Student: The target is a glutathione S-transferase family protein from Alcaligenaceae: MSSLLRLHGTPLSNYYNKVKIALLEQGRAFEEVHALPADLWPQAGSPTGKIPWLQTPDGHCLHESAAIIEYLEETRGDAPSLFPVHPVDRARCRELVQYLELYIELPVRDLYGAAFWGATLETGQADRAIQQAEKGLKFLARRASFDPWLCGDTFSQADATAWAHLTTVQRALHFVGAGDLMATALPTLPAYLEKLAARPSIAHVINDIRLELRRQSGKS

The starting binder is this nanobody, numbered sequentially along its chain: QVQLVESGGGLVQAGGSLRLSCAASERTFSRYTMGWFRQAPGKEREFVAAISTNGVGTDYADSVKGRFTISRDNNKNTISLQMNSLKPEDTAVYYCAALLGNWYELDADFYVHWGQGTQVTVSS

Predicted complex (target, then binder):
């Protein structure tokens, strides 16, 4: 049995990278194990059909990125916390994570088949996703502080989640001709995402995305 | 391997126009996001324009917005850059580049396949 945490998924998955950023921020030792959703890789895919999932050193398999993040927080020891200190601020950080996922990423995920995998968009599909994303972005604008981070002066799991999801959402929105939606709804967002890209944990993830894209293009 | 070949560069007077083309060797051209980059002597390579796999999503550097238009023809495996109202500061070698999937990016380091470049010179 490996004595390391084992993170299963792919560098191209926003939910995988949400967890990977957390592991890097904590300085945790972990292995990365290639895995795809079961419908894309039936013989070697995730036990629940979803990615990411985490294998603990003692052999337990944890699913759902939110549950995995709580496990990492609870087992951090001396590592930095993924959340703010004060209980209300911790709750607000979790609130923003959930909002990013349920009210921005999830509606726009409806476009991923077309944007990333070549599926055909149906009439009205893009407009509905765009409308829901705009609503979610306006709520984020009212709730995020940007001082300089979403939850205040300290980087938290909300920022990791925002980078992972909003960069993917941007790519899907761009594909349907709505590439200016995020900057229009939240003018601070382009600079904020650029700042996040320079953070060591996120720069590491960005580099691994580049390497995976090279591998899929047949470059060695 | 995707091979990219640019054409259409040359010498033009300020205020003039040029149309650059980039031909791709790969049948799966429609799977790539395509970009144009440029590099002037002594300067870093900079983003000019990008176009999504389906041709709908476009983006431009601020310095070329309103003057340059990127387009693609997935049936002919080509992309084009129509450059109007050219200025001396547009003088550079222009490179066509490809990125697998719809991974819309302005950062040159994401682009995996590159052409050899075509020179555009704009005289005052």
């Amino acid at each position: 049995m490996s004595s390391l945490l084992r993170l299963h998924g792919t560098p191209l998955s926003n939910y995988y990278n949400k967890v990977k950023i957390a592991l890097l921020e904590q300085g945790r030792a972990f292995e990365e194990v290639h895995a795809l959703p079961a419908d894309l890789w039936p013989q070697a895919g995730s036990p629940t059909g979803k990615i990411p999932w985490l294998q603990t050193p003692d052999g337990h398999c944890l699913h759902e990125s939110a549950a995995i993040i709580e496990y990492l927080e609870e087992t951090r020891g001396d590592a930095p916390s993924l959340f703010p200190v004060h209980p209300v601020d911790r709750a607000r950080c979790r609130e923003l994570v959930q909002y990013l996922e349920l009210y921005i990423e999830l509606p726009v995920r409806d476009l991923y088949g077309a944007a990333f995998w070549g599926a055909t968009l149906e009439t009205g599909q893009a407009d509905r996703a765009i409308q829901q994303a705009e609503k979610g972005l306006k709520f984020l604008a009212r709730r995020a502080s940007f001082d300089p981070w979403l939850c205040g002066d300290t980087f938290s799991q909300a920022d990791a989640t925002a980078w992972a999801h909003l960069t993917t959402v941007q790519r899907a929105l761009h594909f349907v001709g709505a590439g200016d939606l995020m900057a229009t709804a939240l003018p601070t967002l382009p600079a904020y995402l650029e700042k996040l890209a320079a953070r060591p944990s996120i720069a590491h993830v960005i580099n691994d995305i580049r390497l995976e894209l090279r591998r899929q293009s047949g470059k060695s | 391997q995707v091979q990219l070949v640019e054409s259409g560069g040359g010498l033009v007077q300020a205020g003039g126009s040029l149309r650059l083309s980039c031909a791709a060797s790969e049948r799966t051209f429609s799977r790539y996001t395509m970009g144009w980059f440029r590099q002037a002597p002594g300067k870093e390579r900079e983003f000019v324009a990008a176009i999504s796999t389906n041709g709908v999503g476009t983006d431009y550097a601020d310095s070329v917005k309103g003057r340059f238009t990127i387009s693609r023809d997935n049936n002919k495996n080509t992309i084009s850059l129509q450059m109007n109202s050219l200025k001396p500061e547009d003088t550079a070698v222009y490179y066509c580049a490809a990125l697998l999937g719809n991974w819309y990016e302005l950062d040159a380091d994401f682009y995996v396949h590159w052409g050899q470049g075509t020179q555009v010179t704009v005289s005052s």

Tutor: All structures and binding effects here are computed rather than measured.

Student: Would swapping the starting nanobody for its Tyr111→Gln variant improve our hit?

Tutor: No, a large setback is predicted. Tyr111 only grazes target Arg214, yet the variant cannot be placed reliably on the target. So faint a contact doesn't explain the loss; perhaps the ring supports the binder's CDR3 loop.

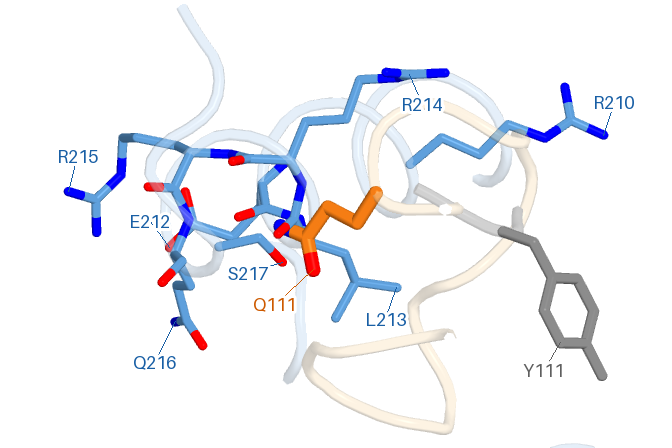
Tyr111→Gln is overlaid on the earlier pose, with the old side chain gray, the new one orange, and target residues, including Arg214, blue. These views use one predicted model apiece and draw its polar contacts as dashes; the description keeps to bonds found in a majority of the models.

Student: What is the impact of Val56→Ile/Trp103→Val on binding strength?

Tutor: Predicted strength decreases sharply. Val56 in CDR2 rests against target Val176, while Trp103 in CDR3 lies against target Leu12, Arg171 and Leu213. The variant has no dependable pose. Valine probably cannot replace that broad ring, though either mutation could contribute.

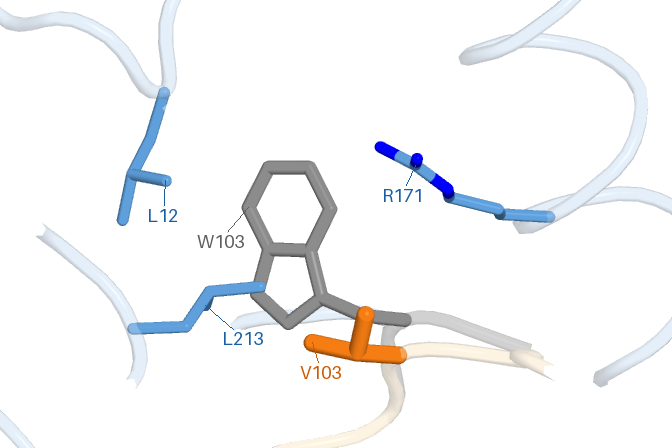
Trp103→Val is shown with target Leu12, Arg171 and Leu213.

Student: After Leu99→Val, does the binder attach better?

Tutor: No, it is expected to attach about as before, so we keep the starting design. The shorter CDR3 side chain only brushes target Leu213, where leucine packs against it, suggesting that this contact matters little.

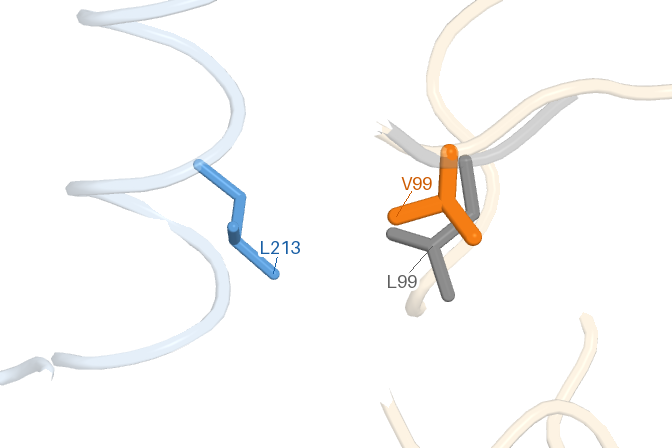
Leu99→Val is shown with target Leu213.

Student: Does Ser52→Thr improve affinity?

Tutor: Yes, predicted affinity improves, making this the best design so far. Serine at this CDR2 position hardly reaches target His174 and Phe175, whereas threonine sits against both. Its extra methyl group plausibly fills space beside the rings.

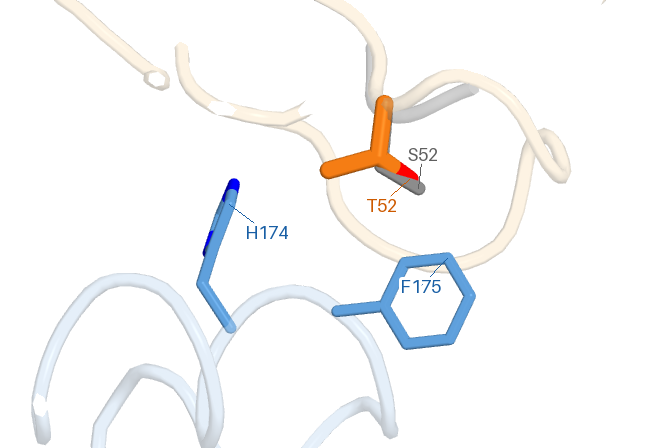
Ser52→Thr is shown with target His174 and Phe175.

Student: Should adding Leu99→Val/Asn102→Gly be avoided?

Tutor: No, it boosts predicted binding, and both mutations are carried forward. Position 99 skims target Leu213 before and after. Asn102 in CDR3 hydrogen-bonds to the backbone of target Ala115 and leans on Phe175; glycine only brushes target Ala115, Phe116 and Arg171. Lost contacts don't explain a gain, but glycine may let the loop bend more comfortably.

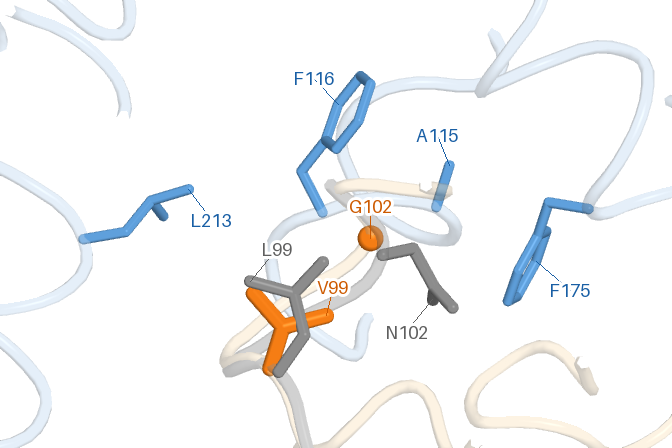
Leu99→Val/Asn102→Gly is shown with target Ala115, Phe116, Phe175 and Leu213.

Student: Would swapping the best design so far for its Val112→Thr variant improve our hit?

Tutor: No, it is a predicted setback, so valine stays. This CDR3 residue packs against target Arg214 and Ser217. Threonine meets target Leu213 and Arg214 and hydrogen-bonds to Ser217, but that bond may not repay the cost of taking a hydroxyl out of water.

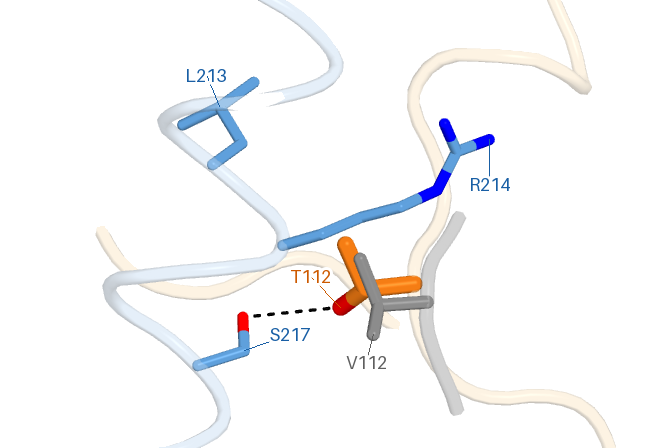
Val112→Thr is shown with target Leu213, Arg214 and Ser217.

Student: How does Asn54→Arg/Trp103→Ala affect binding strength?

Tutor: Computed strength falls steeply. Asn54 in CDR2 rests on target Phe175 and hydrogen-bonds to its backbone, while Trp103 now spans target Leu12, Arg171, Ile209 and Leu213. No convincing pose remains. Alanine removes a large nonpolar surface and arginine may be too long for the backbone bond, but this round cannot separate their effects.

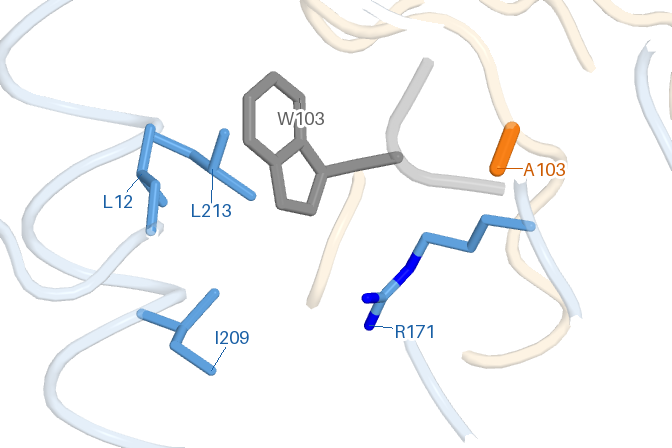
Trp103→Ala is overlaid on the earlier pose beside target Leu12, Arg171, Ile209 and Leu213.

Student: Does the binder attach better after Glu105→Tyr/Val112→Asp?

Tutor: No, it is predicted to attach far less well. Glu105 in CDR3 forms a salt bridge with target Arg171, which tyrosine replaces with a hydrogen bond and packing. Aspartate trades valine's packing for a salt bridge to target Arg214, and binder Asp59 settles against target His174. The new contacts apparently fail to make up for the old ones.

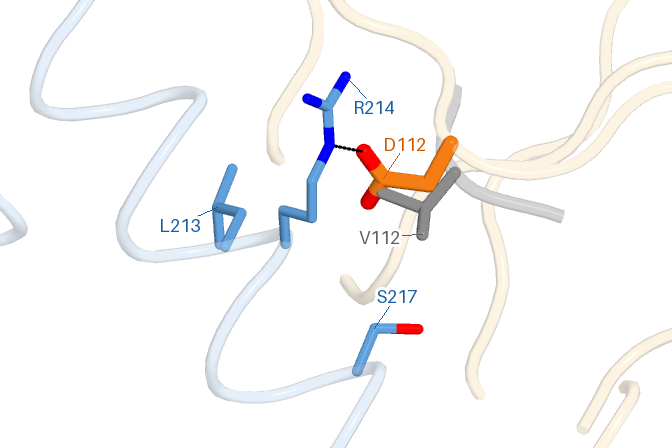
Val112→Asp is shown with target Leu213, Arg214 and Ser217.

Student: Does Phe110→Glu/Val112→His improve affinity?

Tutor: No, modelled affinity drops greatly. Phe110 in CDR3 nestles among target Ile206, Ile209, Arg210 and Leu213, with Val112 farther along that helix. The variant finds no reliable placement. A charged glutamate probably suits this largely nonpolar patch poorly, though histidine may also hurt.

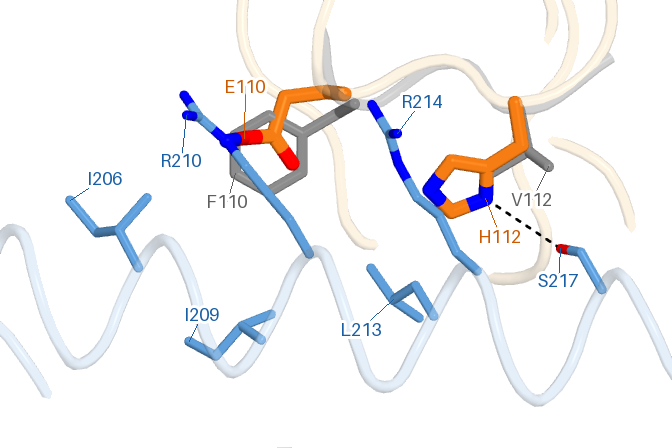
Phe110→Glu/Val112→His is shown with target Ile206, Ile209, Arg210, Leu213, Arg214 and Ser217.

Student: Should Gly57→Thr/Tyr104→Gly be avoided?

Tutor: Yes, predicted binding drops heavily. Gly57 in CDR2 only skims target His174 and Phe175; threonine hydrogen-bonds to their backbones and that of Gly177, and packs against His174. However, position 104 in CDR3 loses its hold on target His174, as does binder Thr52. The binder also loses Asn54's backbone bond and Val56's packing, so the new bonds seem to come at the expense of the existing fit.

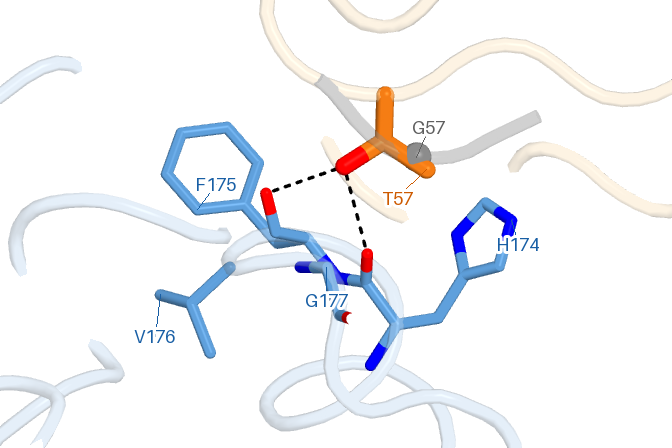
Gly57→Thr is shown with target His174, Phe175, Val176 and Gly177.

Student: What does Gly101→Ala do to binding strength?

Tutor: Predicted strength is essentially unaffected, so the mutation is not kept this round. This CDR3 glycine has no lasting target contact, while alanine grazes target Ala115 and Phe116. Binder Leu100 gains packing on target Leu213, and the backbone of binder Gly102 hydrogen-bonds to target Arg171, without evident benefit.

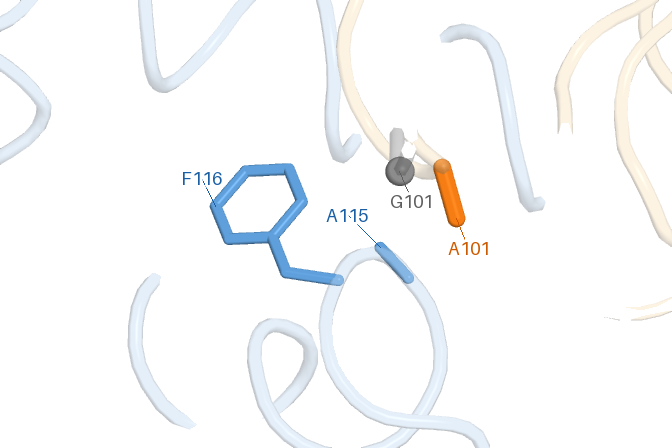
Gly101→Ala is shown with target Ala115 and Phe116.

Student: After Val56→Tyr/Val112→Lys, does the binder attach better?

Tutor: No, it is expected to attach much less well. Val56 fits against target Val176, and Val112 against target Arg214 and Ser217, but the variant has no trustworthy pose. Tyrosine may crowd its site, and lysine may be repelled by the arginine.

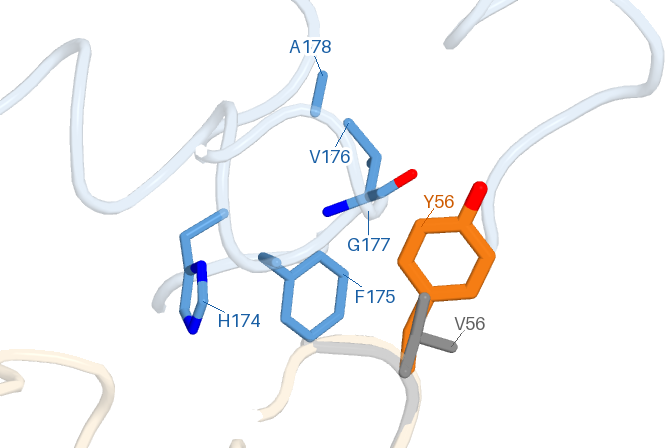
Val56→Tyr is overlaid on the earlier pose near target Phe175, Val176 and Gly177.

Student: Does Val56→Asp/Phe110→His improve affinity?

Tutor: No, computed affinity drops sharply. The original residues cover target Val176 and the patch around target Ile206 and Leu213, and the variant cannot be confidently positioned. Both replacements are more polar, which probably suits those greasy surfaces badly.

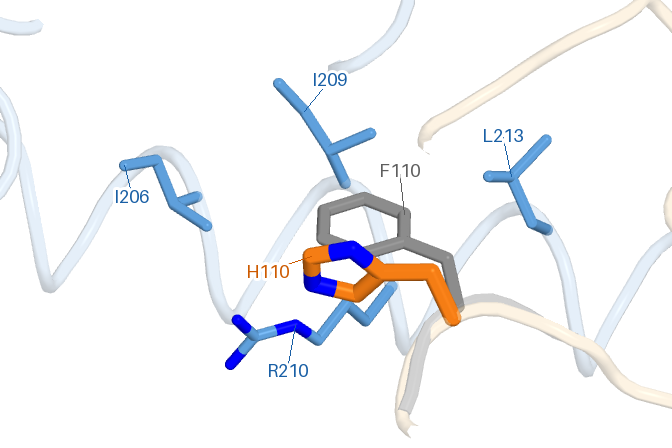
Phe110→His is overlaid on the earlier pose beside target Ile206, Ile209, Arg210 and Leu213.

Student: Should Asp59→Gln/Gly101→Ala be avoided?

Tutor: No, it boosts predicted binding and gives a new best design so far. Position 59 in CDR2 just brushes target His174 either way. Ala101 again grazes target Ala115 and Phe116, with the same gains at binder Leu100 and Gly102. Binder Tyr104 adds a hydrogen bond to target Gln170, while binder Thr52 loses its packing on target His174. Since Gly101→Ala alone is neutral, glutamine seems to help, by itself or together with alanine.

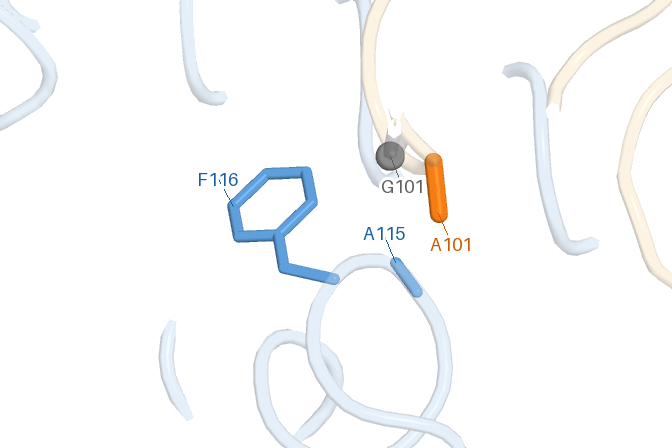
Gly101→Ala is shown beside target Ala115 and Phe116.

Student: Would swapping that design for its Gly102→Ser/Tyr104→Phe variant improve our hit?

Tutor: No, the prediction is a large setback. Serine packs against target Phe116 but loses glycine's backbone bond to target Arg171. Phenylalanine still meets target His174, but loses the packing on Arg171 and, lacking a hydroxyl, the bond to Gln170. Binder His113 also leaves target Ser217. Either lost hydrogen bond could matter.

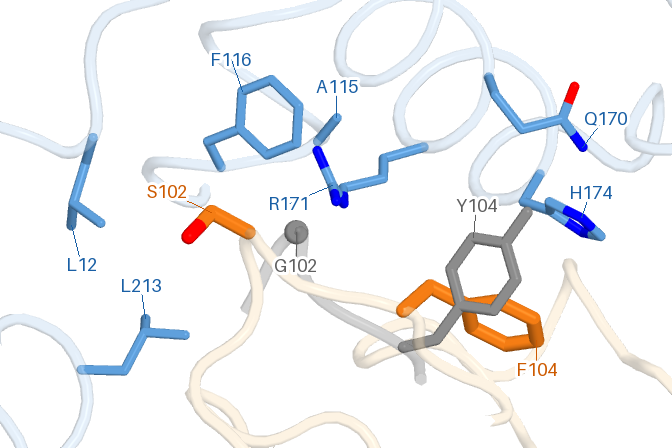
Gly102→Ser/Tyr104→Phe is shown with target residues including Phe116, Gln170, Arg171 and His174.

Student: What is the impact of Thr33→Asn on binding strength?

Tutor: Predicted strength decreases, so threonine stays. Neither residue at this CDR1 position keeps contact with the target. Binder His113 loses its packing on target Ser217, suggesting an indirect effect.

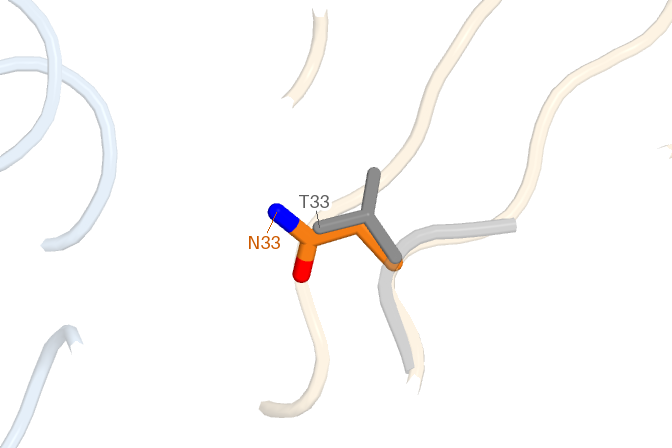
Thr33→Asn is shown with no target residue close enough to draw.

Student: Which design is best overall?

Tutor: The one carrying Ser52→Thr/Asp59→Gln/Leu99→Val/Gly101→Ala/Asn102→Gly, which has a confidently modelled interface and is predicted to bind far better than the start: QVQLVESGGGLVQAGGSLRLSCAASERTFSRYTMGWFRQAPGKEREFVAAITTNGVGTQYADSVKGRFTISRDNNKNTISLQMNSLKPEDTAVYYCAAVLAGWYELDADFYVHWGQGTQVTVSS

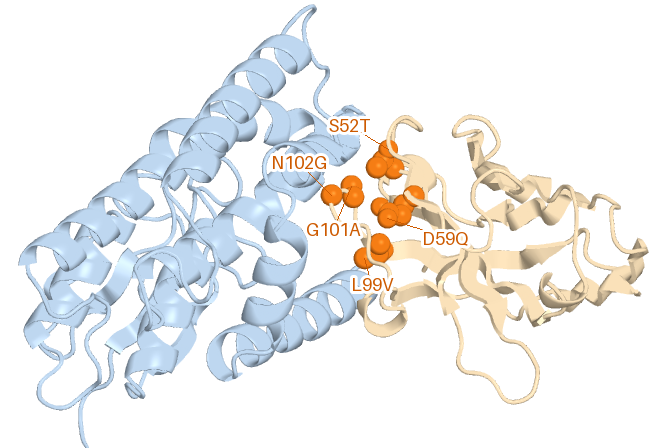
The final complex shows the target in pale blue, the binder in pale orange and the changed side chains as orange spheres.

Student: What does this target want from a binder?

Tutor: The predictions favor large aromatic residues in CDR3: Trp103 against target Leu12, Arg171, Ile209 and Leu213, and Phe110 against target Ile206, Arg210 and Leu213. They also favor Tyr104, whose hydroxyl can reach target Gln170, and Gly102, whose backbone bonds to target Arg171. Small, nonpolar Val112 suits target Arg214 and Ser217, supported by the binder's Asp109 backbone and His113.

In CDR2, they favor compact side chains, with Thr52 and hydrogen-bonding Asn54 at target Phe175 and Val56 at target Val176. Uncharged Gln59 is favored alongside Ala101 in CDR3.

They argue against shrinking the binder's Trp103 or Tyr104, or making positions 56, 110 and 112 polar, though most of that evidence comes from paired mutations. They also favor keeping binder Tyr111 and Thr33, despite little or no target contact. An added hydrogen bond or salt bridge does not ensure better predicted binding, especially when existing packing is lost.